A phenylalanine on a short helix, surrounded by leucines and isoleucines, forms the middle of an oily patch on this target, a sequence from the plant enzyme UTP--glucose-1-phosphate uridylyltransferase. The binder is a nanobody, numbered sequentially along its chain rather than by an antibody scheme. All structures and binding effects here are model predictions, and experiments might disagree.

Target: MINLGSEFEKISDFLSRFRSIPSIIELDSLTVRGDVWFGENITLKGRVSIAAKPGMKLEIPDGVVIENKDISEAVDM

Starting nanobody: QVQLQESGGGLVQAGGSLRLSCTTSGLTLNNYALSWFRQAPGEEREFVGAILWLFGSIDYADSVKGRFTISRDNAKNTFYLQMNSLKTEDTAVYYCAAGDWSRGLKEEDFDYWGQGTQVTVSS

Predicted structure:
Amino acid sequence: MINLGSEFEKISDFLSRFRSIPSIIELDSLTVRGDVWFGENITLKGRVSIAAKPGMKLEIPDGVVIENKDISEAVDM
Amino acid sequence: QVQLQESGGGLVQAGGSLRLSCTTSGLTLNNYALSWFRQAPGEEREFVGAILWLFGSIDYADSVKGRFTISRDNAKNTFYLQMNSLKTEDTAVYYCAAGDWSRGLKEEDFDYWGQGTQVTVSS
């Protein structure tokens, strides 16, 4: 199950925020809210929730693996 | 093998509505964009709109924005084009197409095409 916010509604907005297709082979659910920008070679596993704070940009670094986590700041990774 | 099958075309008066369907088979859609294109006689094929199947992001051509809506039914491997407020200039053969969106969304990036369905809008 994948649930993206309005920042991803258009394909052009989606493509600007996803540098490459993340690995989702082991992903059960993904929820994204707010202005989140994904780097290259991202891996998402299990239940993942990523929420940028209102008015803020949250960048997910290249090569990050996120598994069963709720992320709102870089320190949560 | 891979098949895309359009349906729902026909004759309709200007201002009217039609709903096109495109059913896919033989393809795992996770990495695919599904798109509608149209071609009127003597013209080049024109992009109408597309959806990223897994992620649900949707784009429309400016000429149809606000009048046409793309939706999907995951269980049926089917996506739809709801066409409202139809104009005579919407008259065309409508094609559905599938392509790996990581390569691009230009016409040449779409590997699989349906046979097309005729939409005729009379004044």
């Amino acid at each position: 199950m994948i649930n993206l916010g309005s920042e991803f509604e258009k394909i052009s907005d989606f493509l600007s925020r996803f540098r490459s297709i993340p690995s989702i082979i082991e992903l059960d659910s993904l929820t994204v809210r707010g202005d989140v920008w994904f780097g290259e070679n991202i891996t998402l596993k299990g239940r993942v929730s990523i929420a940028a704070k209102p008015g803020m940009k949250l960048e997910i670094p290249d090569g990050v693996v996120i598994e069963n986590k709720d992320i709102s700041e870089a320190v949560d990774m | 093998q891979v098949q895309l099958q359009e349906s729902g075309g026909g004759l309709v008066q200007a201002g009217g509505s039609l709903r096109l369907s495109c059913t896919t088979s033989g393809l795992t859609l996770n990495n695919y964009a599904l798109s509608w294109f149209r071609q009127a006689p003597g013209e080049e094929r024109e992009f109408v709109g597309a959806i990223l199947w897994l992620f649900g992001s949707i784009d429309y051509a400016d000429s149809v924005k606000g009048r046409f809506t793309i939706s999907r039914d995951n269980a049926k491997n089917t996506f739809y084009l709801q066409m409202n407020s139809l104009k005579t200039e919407d008259t065309a053969v409508y094609y559905c197409a599938a392509g790996d969106w990581s390569r691009g969304l230009k016409e040449e990036d779409f590997d699989y095409w349906g046979q097309g369905t005729q939409v005729t809008v009379s004044s």

That phenylalanine is the target's F14, which the binder meets with its CDR2 and CDR3 loops. Every replacement is made in the binder, and each variant is compared with its parent, the best design up to that point.

The binder's N31, in CDR1, touches target I21. In CDR2, L52 rests on target I11 and F14, and I58 makes a backbone hydrogen bond with target E9. Is a variant with N31T, L52K and I58N a better binder than the parent?

Prediction: No, a far poorer one, with no reliable bound pose. A charged lysine among oily side chains is a plausible cause, but the replacements are not tested separately.

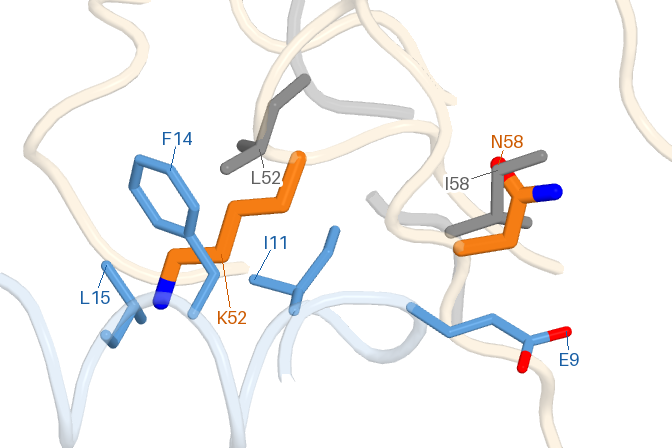
L52K and I58N laid onto the parent's pose near target E9, I11 and F14, with old side chains gray, new ones orange and target residues blue. Here and below, any dashes link polar atoms that lie close in one sampled model; the description keeps to bonds found in a majority of the models.

Besides L52, CDR2 offers F55, which lies against target I2, L4 and F14, and S57, which touches target I11 and F14 and hydrogen-bonds to the F8 backbone. Which binds more tightly, the parent or a variant with L52G, F55D and S57G?

Prediction: The parent, by far. The variant finds no convincing placement, probably because together these replacements strip away nonpolar surface and a hydrogen-bonding hydroxyl while adding charge.

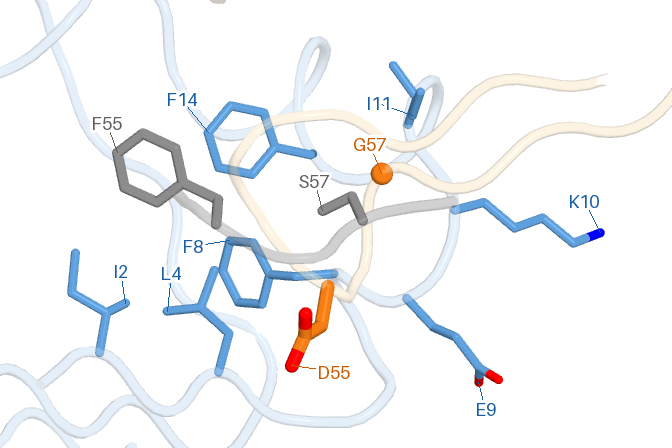
S57G and F55D laid onto the parent's pose near target I2, L4, F8 and F14.

Does S57R alone, replacing the serine that bonds to the target's F8 backbone, compromise binding?

Prediction: Yes, severely, and no dependable pose remains. Arginine is likely too long for a spot where serine sits close against the target.

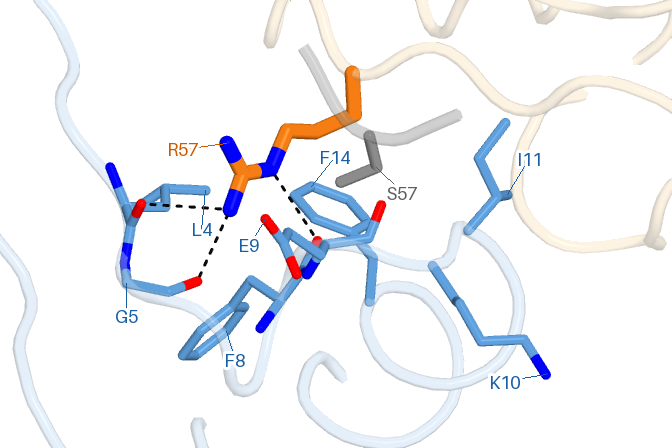
S57R beside target F8, I11 and F14.

Is complex formation favored or disfavored by L52W, at the leucine resting on target I11 and F14?

Prediction: Strongly disfavored, and the model cannot place the binder with confidence. Tryptophan is hydrophobic too, so its bulk or shape is the likelier problem.

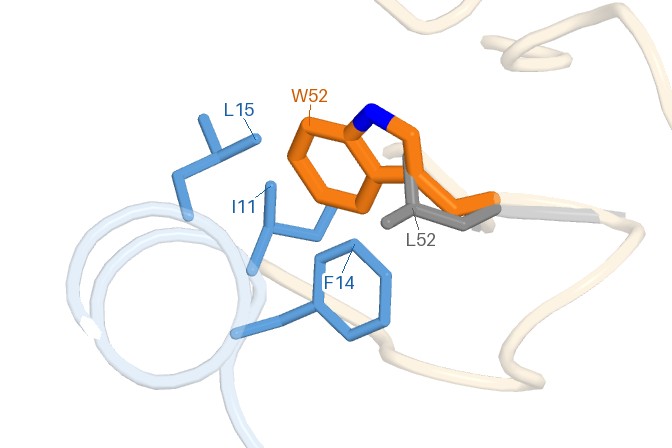
L52W laid onto the parent's pose near target I11, F14 and L15.

The binder's T28, in CDR1, has no lasting target contact, while F55 covers target I2, L4 and F14, and I58 bonds to the E9 backbone. With T28S, F55Y and I58T, would the binder hold on more firmly?

Prediction: Yes, more firmly, and this variant becomes the parent. S28 makes no steady contact either, and Y55 keeps the phenylalanine's partners. T58 bonds backbone to backbone with both target E9 and I11, while the binder's D59 loses its hydrogen bond to I11. Threonine may suit this strand-like pairing, but this comparison cannot divide the credit.

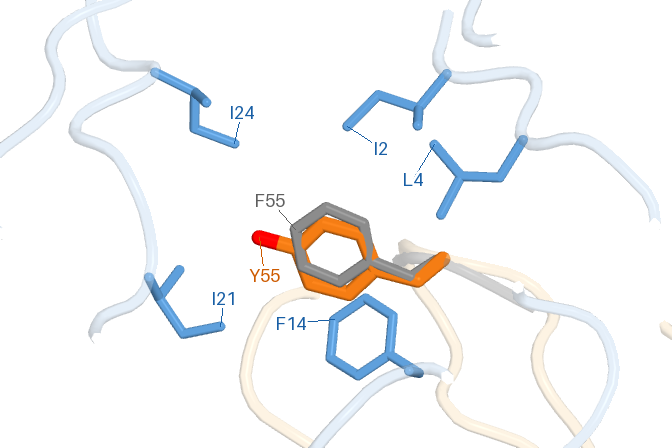
F55Y among target I2, L4 and F14.

T58 now pairs with the backbone of target E9 and I11. Does T58R make a better binder?

Prediction: No, the two are on par, so T58 stays. R58 keeps both hydrogen bonds, and since these use the main chain, the side chain probably has some freedom.

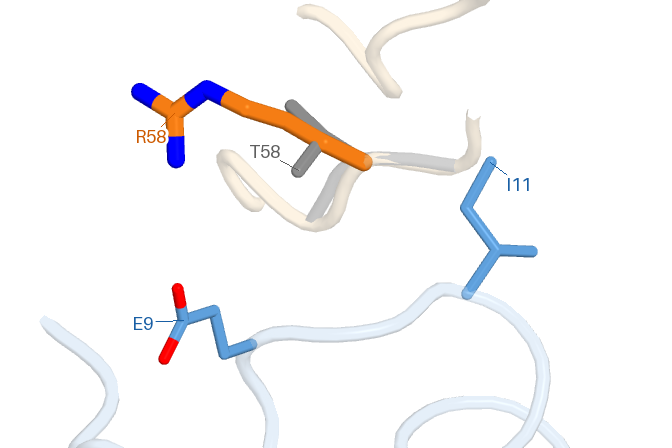
T58R beside target E9 and I11.

Y55R replaces the ring lying on target I2, L4 and F14. Which binds more tightly, this variant or the parent?

Prediction: The parent, by a wide margin. No credible pose emerges, suggesting that a flexible, charged side chain cannot stand in for the ring on this oily surface.

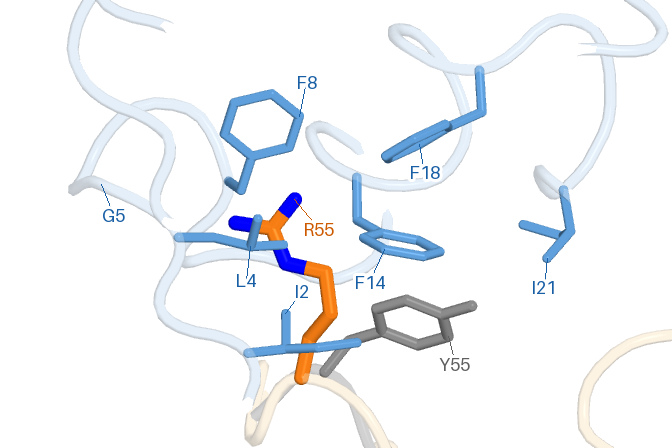
Y55R laid onto the parent's pose near target I2, L4 and F14.

Does L52Y, again at the leucine touching target I11 and F14, compromise binding?

Prediction: Yes, badly, leaving the binding mode uncertain. As with tryptophan, a large flat ring seems to fit poorly where branched leucine sits.

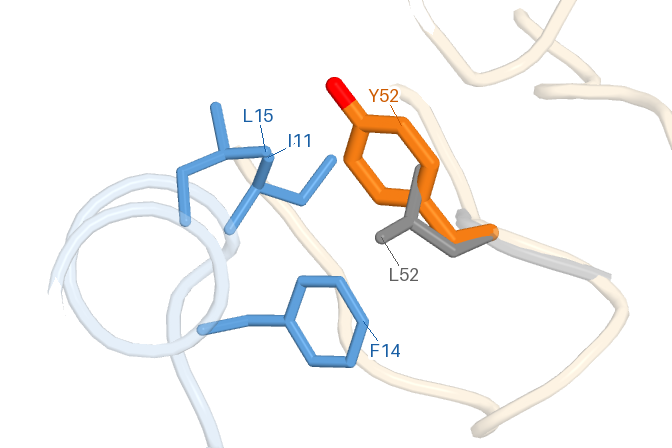
L52Y laid onto the parent's pose near target I11, F14 and L15.

Y55F restores the original ring against target I2, L4 and F14, while keeping S28 and T58. Is complex formation favored or disfavored?

Prediction: Strongly disfavored. Yet F55 touches the same residues, the binder's D59 regains its bond to the target's I11 backbone, and its S102 picks up target I21. The contacts do not explain the drop, but the tyrosine hydroxyl appears to matter in this parent.

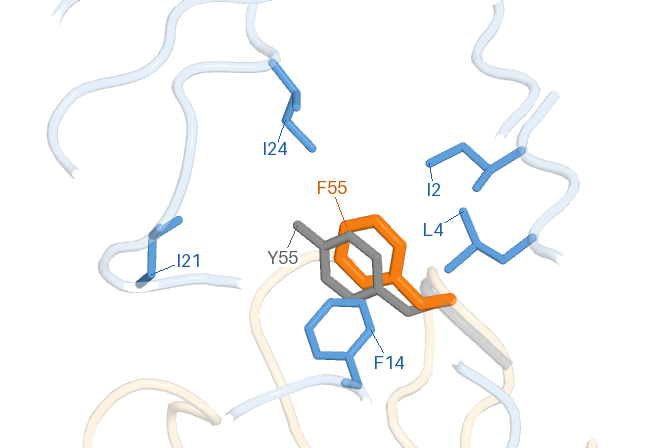
Y55F among target I2, L4 and F14.

The binder's L52, Y55 and S57 all touch target F14, and S57 also bonds to the F8 backbone. With L52F, Y55R and S57R, would it hold on more firmly?

Prediction: No, far less firmly, and without a trustworthy pose. Each arginine is already damaging alone, so little can be learned about F52.

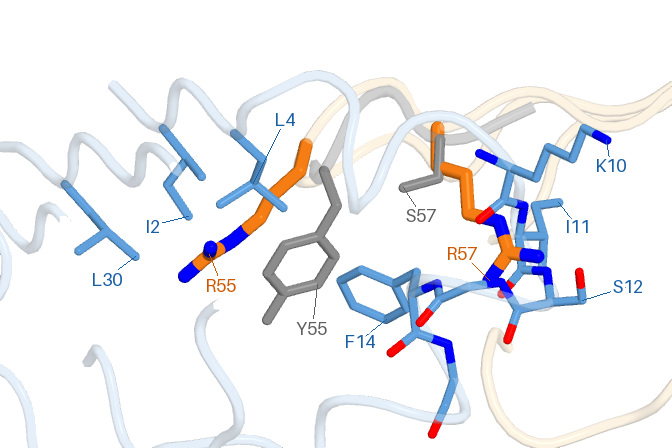
Y55R and S57R laid onto the parent's pose near target I2, L4, I11 and F14.

In CDR2, L54 touches target I2. In CDR3, W101 covers target F14, L15 and I21, and L105 meets target I11. Do L54F, W101Y and L105A make a better binder?

Prediction: No, a much poorer one, with no settled pose. Alanine may be too short to reach I11, or either new ring may fit badly, and the effects cannot be separated.

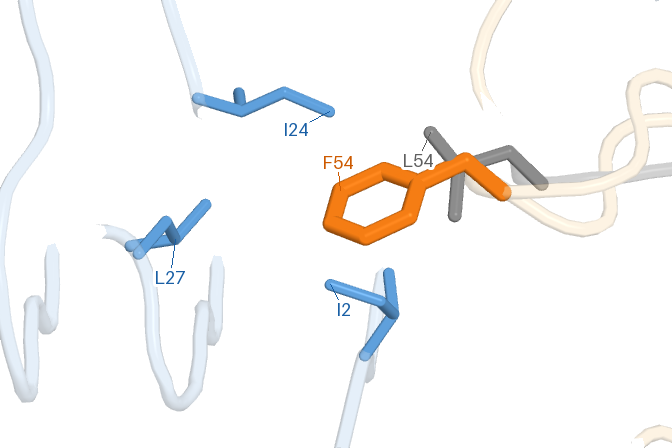
L54F near target I2, I24 and L27.

S57K puts lysine in place of the serine tucked against target F8, I11 and F14. Which binds more tightly, variant or parent?

Prediction: The parent, by a long way. The variant has no reliable placement, and lysine, like arginine, probably needs more room than there is.

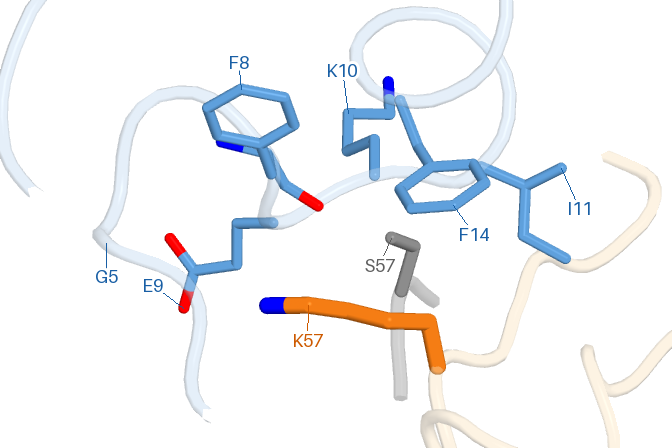
S57K beside target F8, I11 and F14.

Does S57H compromise binding, given that serine's hydrogen bond to the target's F8 backbone?

Prediction: Yes, heavily, and the pose becomes doubtful. Histidine can form hydrogen bonds, but its ring is presumably too large to make this one.

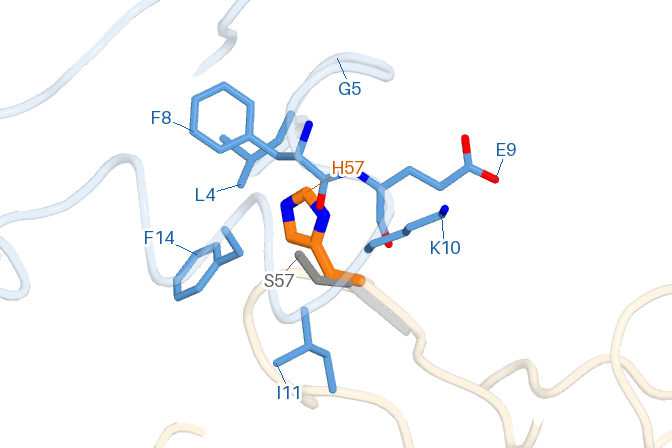
S57H laid onto the parent's pose near target F8, I11 and F14.

The binder's S102, in CDR3, has no steady contact with the target in this parent. Is complex formation favored or disfavored by S102T?

Prediction: Favored, and T102 is carried forward. It makes no steady contact either, so the contacts leave the gain unexplained. The branched side chain might help steady the loop.

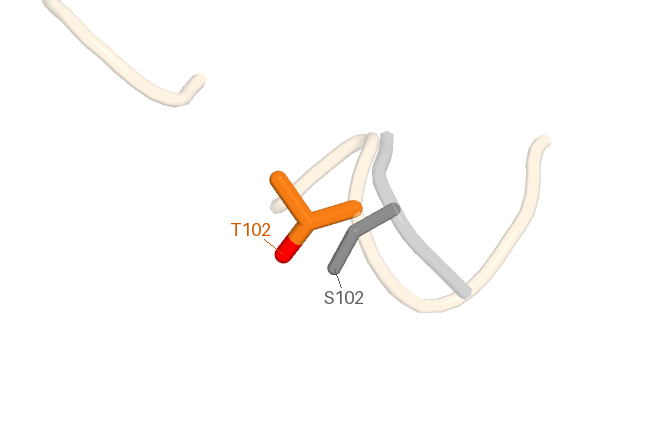
S102T, with no target residue close enough to be drawn.

Next door, W101 lies across target F14, L15 and I21. With W101F, would the binder hold on more firmly?

Prediction: Yes, more firmly, making this variant the parent. F101 reaches the same residues, so the smaller, wholly nonpolar ring may simply fit them more comfortably.

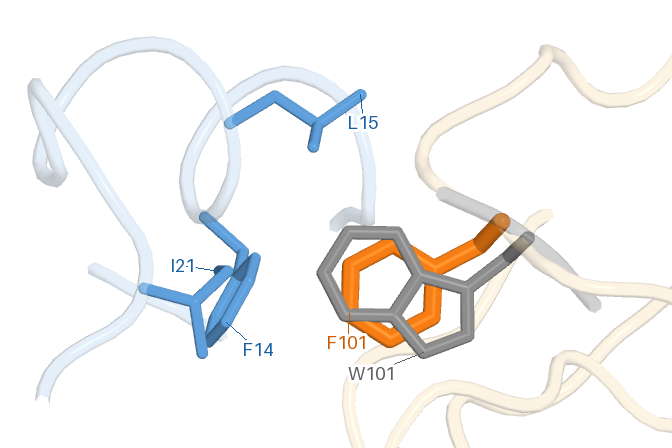
W101F against target F14, L15 and I21.

S57M offers an uncharged, flexible replacement for the serine bonded to the target's F8 backbone. Is this a better binder?

Prediction: No, a far poorer one. M57 touches target L4, K10, I11 and F14, but the F8 bond is gone. The binder's T58 also loses its backbone bonds to E9 and I11, and Y55 loses L4. The longer side chain seems to wedge the backbones apart, which extra packing cannot repay.

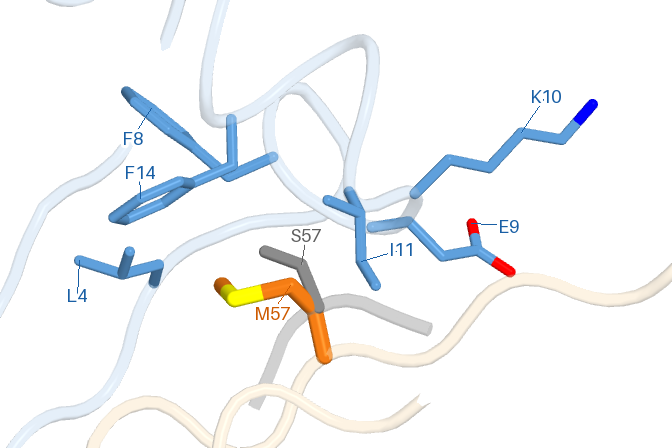
S57M among target L4, F8, K10, I11 and F14.

S57 and T58 hydrogen-bond to the target backbone at F8, E9 and I11, and L105 leans on I11. Which binds more tightly, the parent or a variant with S57R, T58N and L105Y?

Prediction: The parent, by far, with no convincing pose for the variant. S57R could account for this alone, so the other replacements cannot be judged.

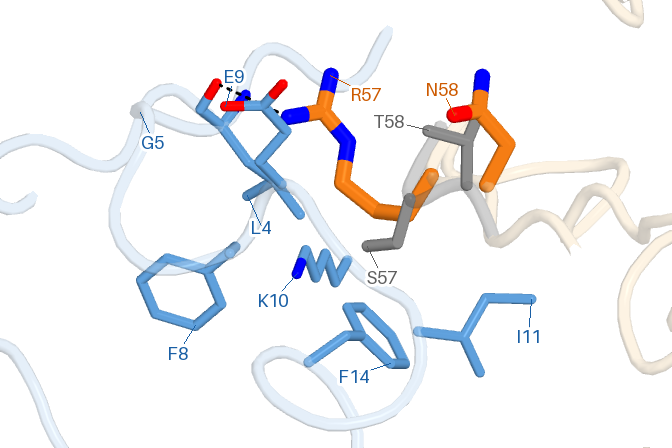
S57R and T58N near target F8, E9, I11 and F14.

The binder's Y55 covers target I2, L4 and F14, its D59 touches I11, and its T102 only grazes I21. Do Y55W, D59W and T102R compromise binding?

Prediction: Yes, greatly, and no well-defined complex remains. Each replacement adds bulk, so crowding is plausible, though none can be singled out.

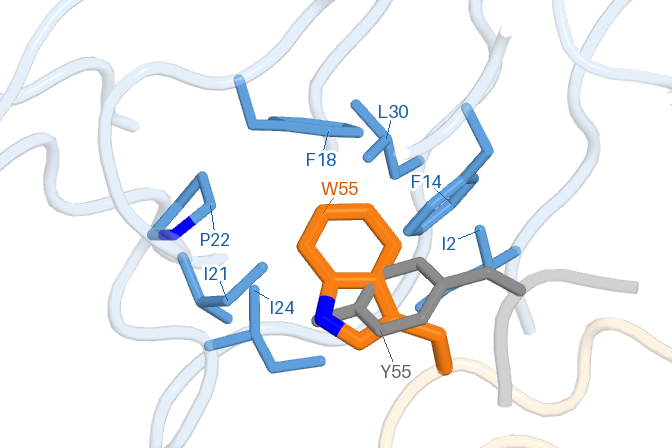
Y55W near target I2, F14, I21 and I24.

The best design overall carries T28S, F55Y, I58T, W101F and S102T. It has a confidently modelled interface and is predicted to bind far better than the starting nanobody.

Final nanobody: QVQLQESGGGLVQAGGSLRLSCTTSGLSLNNYALSWFRQAPGEEREFVGAILWLYGSTDYADSVKGRFTISRDNAKNTFYLQMNSLKTEDTAVYYCAAGDFTRGLKEEDFDYWGQGTQVTVSS

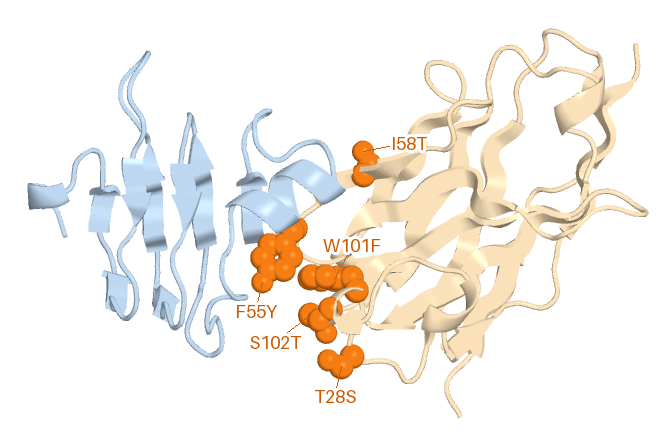
The final complex, with the target pale blue, the binder pale orange and side chains that differ from the start as orange spheres.

The predictions favor a binder that covers the target's oily patch with closely fitting side chains. Around target F14, that means leucine at binder position 52, which also meets I11; tyrosine at 55, reaching I2 and L4; and phenylalanine at 101, reaching L15 and I21. The binder's L54 adds packing on target I2 and I24, and its D59 and L105 on I11, although none of these is varied alone. Threonine is preferred to serine at 102 despite having little contact.

They also favor hydrogen bonds to the target's backbone, from a small serine at binder position 57 to F8 and from the main chain at 58 to E9 and I11, where threonine and arginine do about equally well. The choices to avoid, on these predictions, are larger side chains at 57, whether charged or not, tryptophan or tyrosine at 52, and arginine or a return to phenylalanine at 55.